# Substitutions in a minibinder against a DsbD N-terminal domain

The surface covered by this binder was a patch of β-strands and adjoining loops, with a nonpolar centre of proline, valine and cysteine and a rim of charged side chains. It belongs to a thiol:disulfide interchange protein DsbD N-terminal domain-containing protein from Myxococcia.

Target sequence, possibly one domain of that protein: MKPTLFTIGALIAWSWACQPATAGMTVLKSDDNFKAQAGAEPNDKNPLEGKLVIRLEGSGGWKVSPEAPLVIDLSPPEGLSLAKTKLKNTDKDDPKSGAPSLAVSYTAKAKGRYPVKLKFDVVLCTEKMCQKKRFESEFPLDAG

Starting minibinder, 63 residues: VQQQNGEEDDEFFEEFLKWFRRYIRRLKKKDPKDVIKFFEQLFEDMNPSQKERMLDVVDEVLQ

Co-folded model of the target and the binder:
Amino acid sequence: MKPTLFTIGALIAWSWACQPATAGMTVLKSDDNFKAQAGAEPNDKNPLEGKLVIRLEGSGGWKVSPEAPLVIDLSPPEGLSLAKTKLKNTDKDDPKSGAPSLAVSYTAKAKGRYPVKLKFDVVLCTEKMCQKKRFESEFPLDAG
Amino acid sequence: VQQQNGEEDDEFFEEFLKWFRRYIRRLKKKDPKDVIKFFEQLFEDMNPSQKERMLDVVDEVLQ
């Protein structure tokens, strides 16, 4: 009776709608002019290893300042190692971007969930003003 | 440990002041009130000691 059109469509939609790149991101902060997200990209050959990816973006005419200092302090729990615990402008994929992406390699000792604490200092600007965002958040990193 | 945290705050703020100084020079504004208004929300996010140092930079650049 219920056509379960979503059963057939869900199978097809599942194949086409499941794109790994977008499904792994967690929103850490979202307000009127700013969003921060984090996700894990595990290594295919060793799932205890991977990259913690952080994306920052402004909205409503706001952009992350390409030149102002940017700092992300990372505090991993026991059992998780990060290649570095402080990310700066030099860690951006594109140093001139107003919506930068940053990454750091992780290694877990065992399969598990590792709550990583993050502390952000970010400067956002429009053509007419600038403001600074300072906030803390937590990302539950699943490794293994 | 505690000393490292203090040094990180100082390092971040010193780099912030270097950027702030460069930005003010590019703005080519000559009245300190115009600079402070442009950066109004940045000043609001700073503690009193940081605000004082930022104001010193504004005065220094606009001398």
């Amino acid at each position: 009776m219920k056509p379960t059109l979503f059963t057939i469509g869900a199978l097809i939609a599942w194949s086409w709608a499941c794109q790994p790149a977008t499904a792994g991101m967690t929103v850490l902060k979202s307000d009127d002019n700013f969003k921060a997200q984090a996700g894990a990209e595990p290594n295919d050959k060793n799932p205890l290893e991977g990259k913690l990816v952080i994306r920052l973006e402004g909205s409503g005419g706001w952009k992350v300042s390409p030149e102002a200092p940017l700092v992300i302090d990372l505090s991993p729990p026991e059992g998780l190692s990060l290649a570095k615990t402080k990310l700066k402008n030099t860690d951006k994929d594109d140093p001139k971007s107003g919506a930068p992406s940053l990454a750091v390699s992780y290694t877990a000792k065992a399969k598990g969930r590792y709550p990583v604490k993050l502390k952000f200092d970010v400067v956002l600007c429009t053509e007419k003003m600038c403001q600074k965002k300072r906030f803390e958040s937590e990302f539950p990193l699943d490794a293994g | 440990v505690q000393q490292q945290n203090g040094e990180e705050d100082d390092e971040f703020f010193e780099e912030f002041l270097k950027w702030f100084r460069r930005y003010i020079r590019r703005l080519k504004k000559k009245d300190p009130k115009d600079v402070i208004k442009f950066f109004e929300q940045l000043f609001e996010d700073m503690n009193p000691s940081q605000k004082e140092r930022m104001l010193d930079v504004v005065d220094e650049v606009l001398q």

All structures and binding effects described here were computed, and none was measured at the bench.

The binder's first helix laid Phe12, Phe16 and Trp19 around the target's Pro69, while its second helix ran along target residues Lys128 to Lys132. Throughout, residues numbered up to 63 are the binder's, and higher numbers are the target's. Each round was built on, and compared with, the baseline, meaning the best design so far.

## Round 1: Trp19 to Arg and Gln41 to Thr

Trp19, in the first helix, lay against the target's Glu67, Ala68, Pro69, Val123 and Cys130. Gln41, in the second, hydrogen-bonded to Gln131. With arginine and threonine in their places, the design was predicted to bind far worse and was dropped. No reliable pose emerged. Putting a charge on a largely nonpolar patch was a plausible cause, though the two substitutions could not be separated.

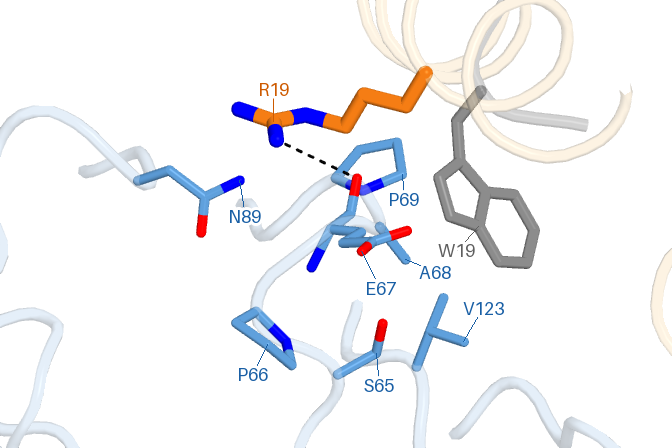
Trp19 to Arg, with the old side chain gray, the new one orange, and target residues including Glu67, Pro69 and Val123 blue. The close-ups each come from a single predicted structure, whose polar contacts are dashed; the text follows the consensus of the predictions, so the two can differ.

## Round 2: Phe12 to Lys and Trp19 to Arg

Arginine again replaced Trp19, this time alongside lysine for Phe12, whose ring touched the target's Pro69, Val71, Asp121 and Lys132. The pair came out far behind in the prediction, and the baseline stood. The binder could not be placed with confidence, probably because flexible, charged chains were poor stand-ins for rings covering nonpolar surface.

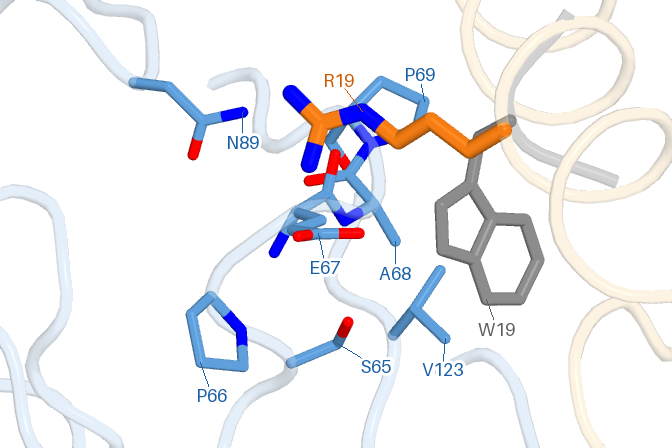
Trp19 to Arg, laid onto the earlier pose, near target residues Ala68, Pro69 and Val123.

## Round 3: Glu7 to Ala

Glu7, early in the first helix, had no consistent contact with the target. Changing it to alanine left predicted binding about the same, so the glutamate stayed. Alanine found no partner either, suggesting that this side chain lay outside the interface.

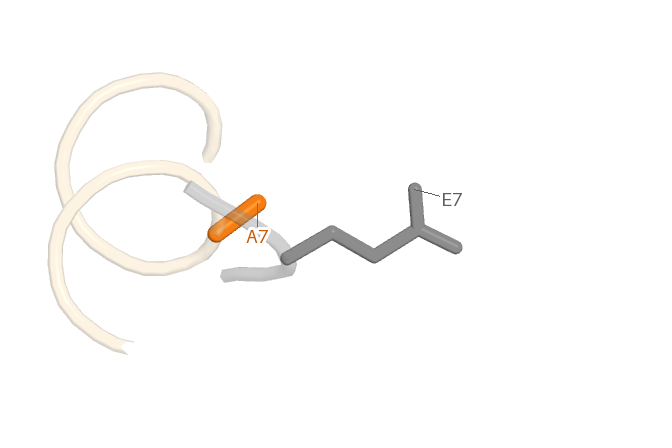
Glu7 to Ala, with no target residue near enough to be drawn.

## Round 4: Glu15 to Asp

Glu15 leaned from the first helix onto the target's Pro69. Shortened to aspartate, it came out level in the prediction and was not adopted. Asp15 still reached Pro69 and carried the same charge, which likely explained the tie.

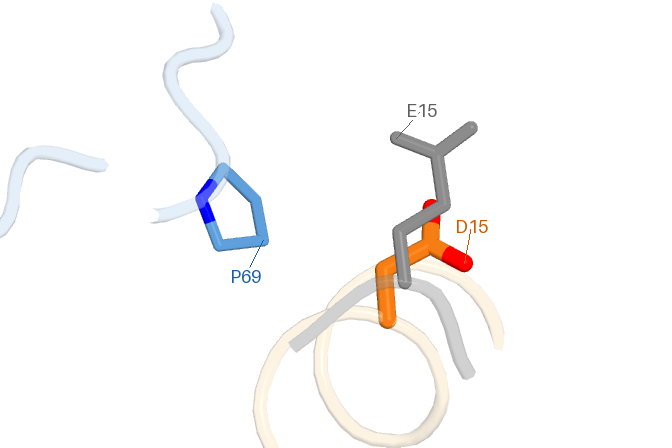
Glu15 to Asp beside the target's Pro69.

## Round 5: Glu15 to Asp and Phe38 to Ala

The same aspartate next to Pro69 was combined with alanine for Phe38, a second-helix residue resting on the target's Lys128 and Met129. This design was predicted to bind better, and both substitutions entered the baseline.

Ala38 made no steady contact itself. Elsewhere, the binder's Tyr23 gained packing against Met129 and a hydrogen bond to the Cys130 backbone, and Glu8 formed a salt bridge with the target's Lys86. Since Asp15 alone had made no difference, the comparison pointed to Ala38. Removing the bulky ring may have let its neighbours settle against the target.

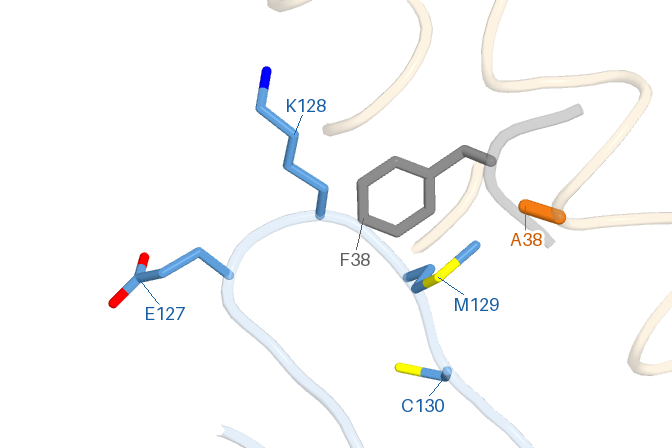
Phe38 to Ala facing target residues Glu127 to Cys130.

## Round 6: Phe12 to Met

Methionine replaced the ring that spanned the target's Pro69, Val71, Asp121 and Lys132. The variant came out behind in the prediction and was discarded. Met12 kept only the Val71 contact, so hydrophobicity alone seemed insufficient without the breadth of a flat ring.

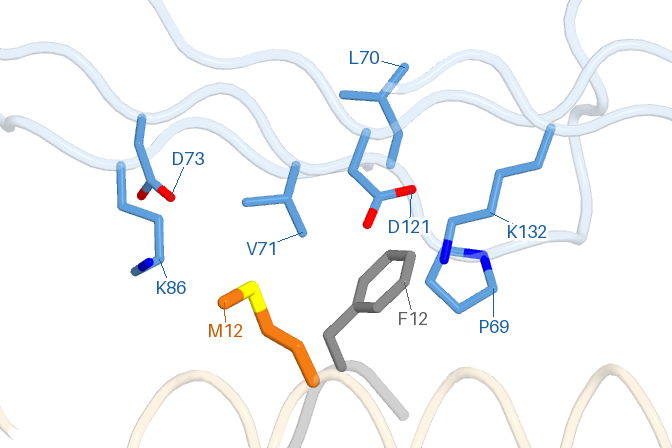
Phe12 to Met among target residues Pro69, Val71, Asp121 and Lys132.

## Round 7: Asp15 to Tyr

Asp15, in contact with the target's Pro69, became tyrosine. Predicted binding was far worse, and aspartate stayed. There was no trustworthy pose to explain why. As both acids had been tolerated here, either the added bulk or the lost negative charge may have been responsible.

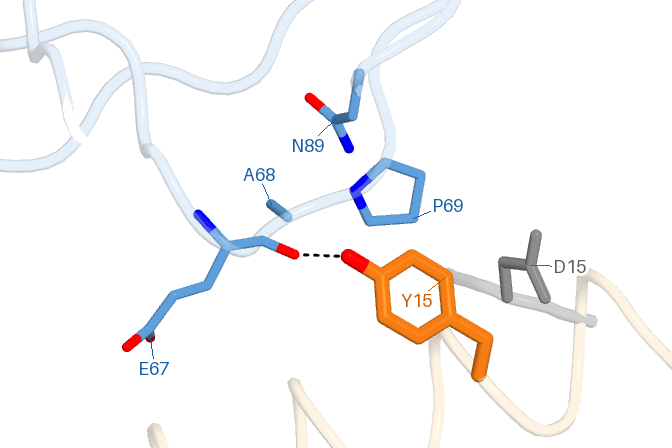
Asp15 to Tyr near target residues Glu67, Ala68, Pro69 and Asn89.

## Round 8: Phe12 to Lys

Lysine was now tried alone in place of Phe12, the ring over the target's Pro69 and Val71. The design fell far behind in the prediction and was set aside. It had no dependable pose even with Trp19 intact. Lysine presumably fared worse than methionine because it both removed the ring and brought a charge to nonpolar surface.

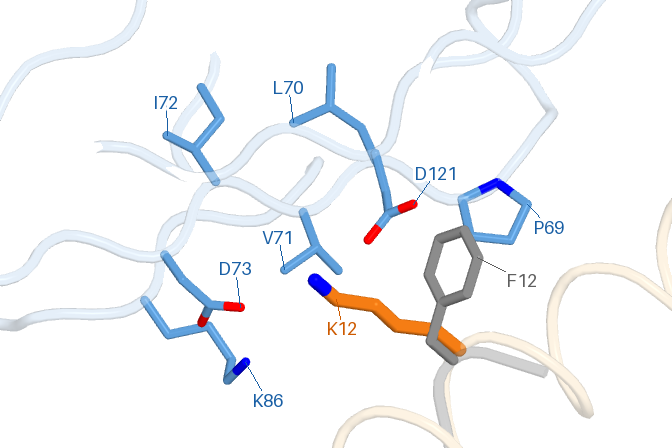
Phe12 to Lys, laid onto the earlier pose, by target residues Pro69, Val71 and Asp121.

## Round 9: Gln41 to Gly

Gln41 had originally hydrogen-bonded to the target's Gln131, but in the current baseline it only grazed Met129 and Cys130. With glycine there, the design was predicted to bind far better and became the baseline.

Gly41 formed a backbone-to-backbone hydrogen bond with the target's Lys132, and Ala38 formed one with Cys130. Some packing was lost: Phe12 left Lys132, and the binder's Tyr23 and Lys37 left Met129. Glycine usually destabilizes a helix, but here the absence of a side chain probably let the main chain approach the target strand closely enough to bond with it.

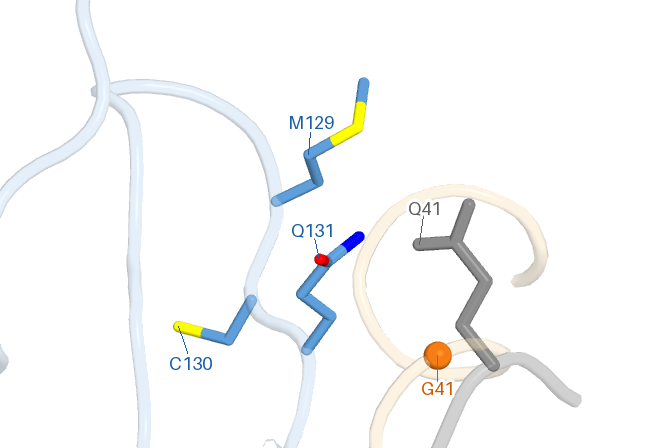
Gln41 to Gly against target residues Met129, Cys130 and Gln131.

## Round 10: Glu7 to Ala and Glu8 to Leu

Glu7 had no steady partner, whereas Glu8 was salt-bridged to the target's Lys86. Exchanging them for alanine and leucine put the design far behind in the prediction, and neither was kept. No convincing pose was found. Ala7 had been harmless in an earlier baseline, which made the lost salt bridge the likelier cause, although removing both charges may also have mattered.

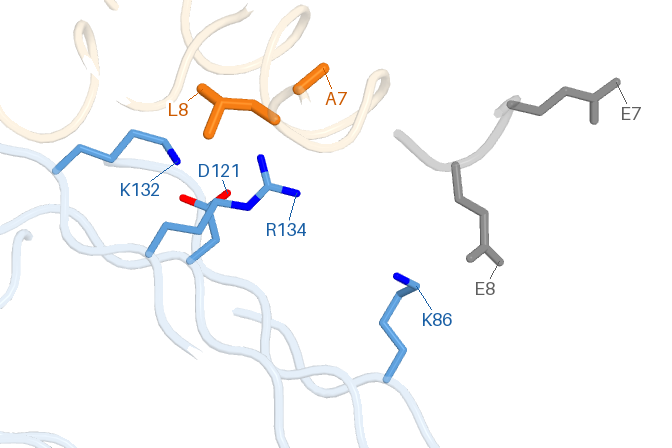
Glu7 to Ala and Glu8 to Leu, laid onto the earlier pose, with target residues Lys86, Asp121, Lys132 and Arg134.

## Round 11: Lys30 to Ser and Ala38 to Leu

Serine replaced Lys30, a loop residue that brushed the target's Glu127 and Lys128, and leucine replaced Ala38, whose backbone bonded to Cys130. The result was predicted to bind far worse, leaving the baseline unchanged.

Ser30 had no lasting contact. Leu38 pressed on Lys128 and Met129 as phenylalanine once had, and the hydrogen bonds from binder positions 23, 38 and 41 disappeared. Glu8 also came close to the like-charged Asp73 of the target. Bulk at 38 seemed to prop the helix away, though a contribution from Ser30 could not be excluded.

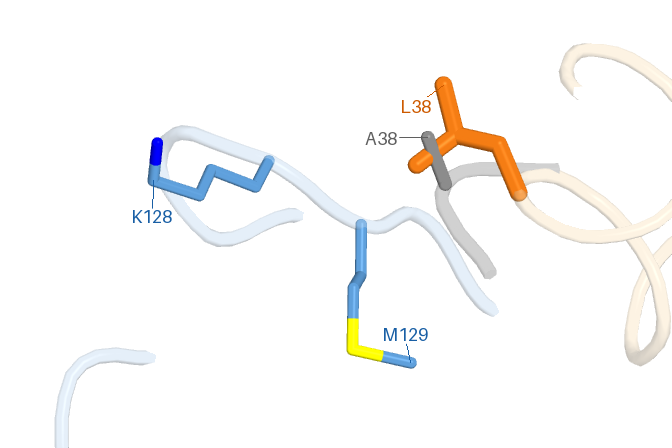
Ala38 to Leu beside the target's Lys128 and Met129.

## Round 12: Tyr23 to Lys and Glu44 to Gly

Tyr23, in the first helix, sat on the target's Cys130 and hydrogen-bonded to its backbone, while the loop residue Glu44 only skimmed Lys132. The lysine and glycine variant came out behind in the prediction and was not retained.

Lys23 made only glancing contact with Cys125, Thr126 and Cys130, and Gly44 had no steady partner. The binder's Met46 lost Lys132, although Asp45 gained a salt bridge to Arg134. Losing the ring on Cys130 may have been the main cost, but a looser loop was also possible.

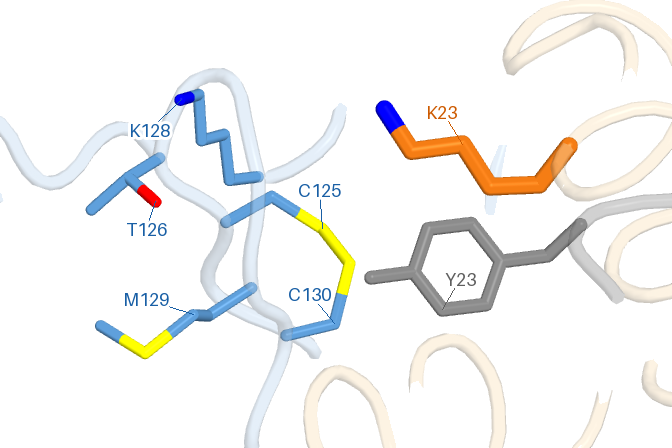
Tyr23 to Lys near target residues Cys125, Thr126 and Cys130.

## Round 13: Phe12 to Tyr and Tyr23 to Leu

Phe12, now covering the target's Pro69, Leu70, Val71 and Asp121, received a hydroxyl, and Tyr23 on Cys130 became leucine. Together they were predicted to bind worse, so the baseline held.

Tyr12 kept its contacts except Leu70, while Leu23 scarcely reached Cys130 and made no hydrogen bond. The binder's Phe39 picked up Met129 and Cys130, and Met46 again lost Lys132. Both substituted positions covered less of the target, so either could have contributed.

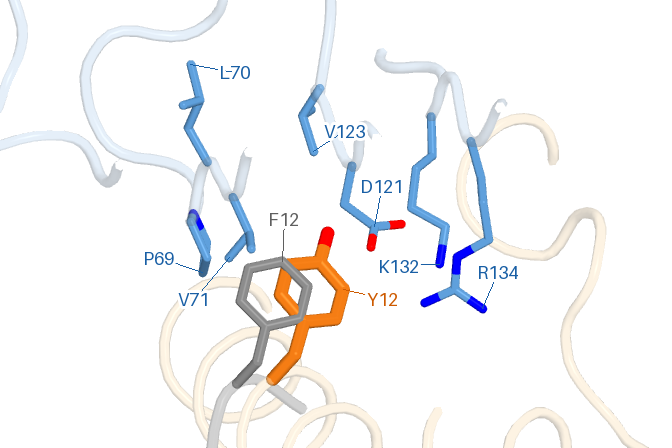
Phe12 to Tyr among target residues Pro69, Leu70, Val71 and Asp121.

## Round 14: Tyr23 to Phe and Asp45 to Gly

These substitutions removed the Tyr23 hydroxyl, which bonded to the target's Cys130, and the side chain of loop residue Asp45, which lay against Arg134. The prediction was roughly a tie, and neither was carried forward.

Phe23 still covered Cys130, Gly45 hydrogen-bonded to Arg134 through its backbone, and the binder's Lys37 regained Met129. The ring at 23 thus appeared to matter more than its hydroxyl, unless the new contacts masked a loss.

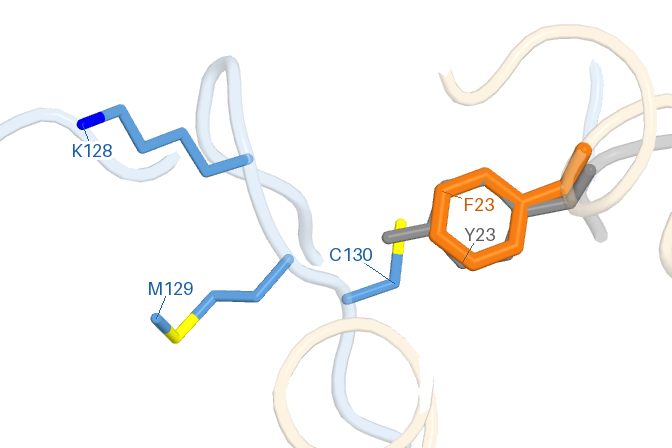
Tyr23 to Phe next to target residues Lys128, Met129 and Cys130.

## Round 15: Tyr23 to Ile and Met46 to Trp

Isoleucine took the place of Tyr23 over the target's Cys130, and tryptophan that of Met46, a loop residue touching Lys132. The prediction placed this design far behind, and it was dropped.

Ile23 had no steady target contact. Trp46 stayed on Lys132, and new contacts from the binder's Trp19, Phe39 and Glu44 did not compensate. The result fitted a need for an aromatic ring at 23, though the larger residue at 46 might have added to the loss.

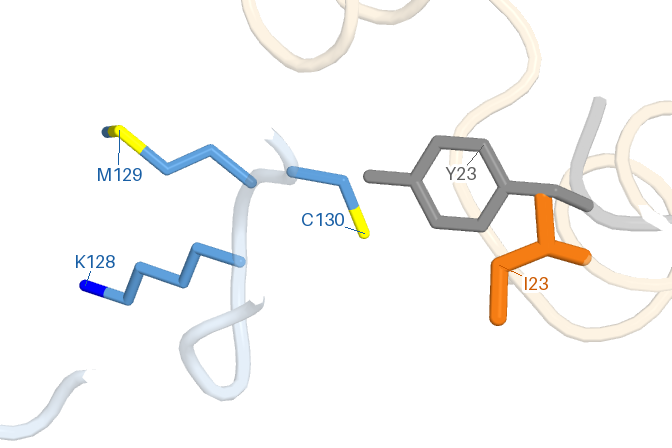
Tyr23 to Ile with target residues Lys128, Met129 and Cys130.

## Round 16: Glu8 to Met and Ala38 to Ser

Glu8, paired with the target's Lys86, became methionine, and Ala38, backbone-bonded to Cys130, became serine. The variant was predicted to bind far worse and did not replace the baseline.

The pose shifted, with Met8 lying on Lys132. Ser38 kept the Cys130 bond, touched Met129 and hydrogen-bonded to the Lys128 backbone, while the binder's Glu11 paired with Lys86 and Lys88. However, Trp19 lost Pro69 and Val123, and Tyr23 lost its hydrogen bond. New polar contacts apparently could not repay the disrupted central packing, and either substitution might have caused the shift.

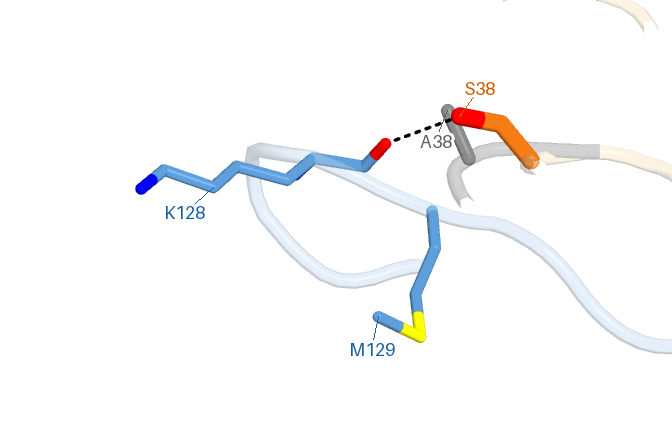
Ala38 to Ser beside the target's Lys128 and Met129.

## The final design

The best design was that of round 9, carrying Glu15 to Asp, Phe38 to Ala and Gln41 to Gly. It was predicted to bind far better than the start, with a confidently modelled interface.

Final sequence: VQQQNGEEDDEFFEDFLKWFRRYIRRLKKKDPKDVIKAFEGLFEDMNPSQKERMLDVVDEVLQ

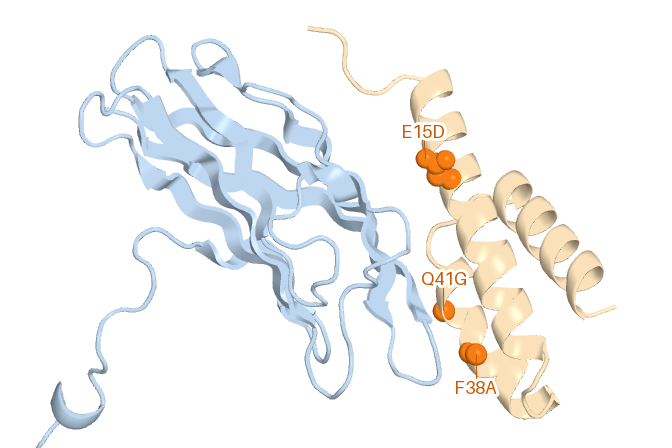
The whole final complex, with the target pale blue, the binder pale orange and the side chains changed from the start as orange spheres.

## What this target wants from a binder

On the first helix, the predictions favored aromatic rings over the target's nonpolar centre: Phe12 on Pro69, Leu70 and Val71, Trp19 across Pro69, Val123 and Cys130, and tyrosine or perhaps phenylalanine at 23 on Cys130. The evidence was cleanest at 12, since 19 and 23 were only changed in pairs. At the rim, they favored Glu8 opposite the target's Lys86 and either acid at 15. Binder residues Arg26, paired with Glu67, and Leu42, on Val123, Cys130 and Gln131, also carried the interface but were never varied.

On the second helix, the predictions favored very small residues, Ala38 and Gly41, which appeared to allow backbone hydrogen bonds to the target's Cys130 and Lys132. They argued against positive charges or aliphatic chains in place of the rings, tyrosine at 15, bulk at 38 and loss of the acid at 8.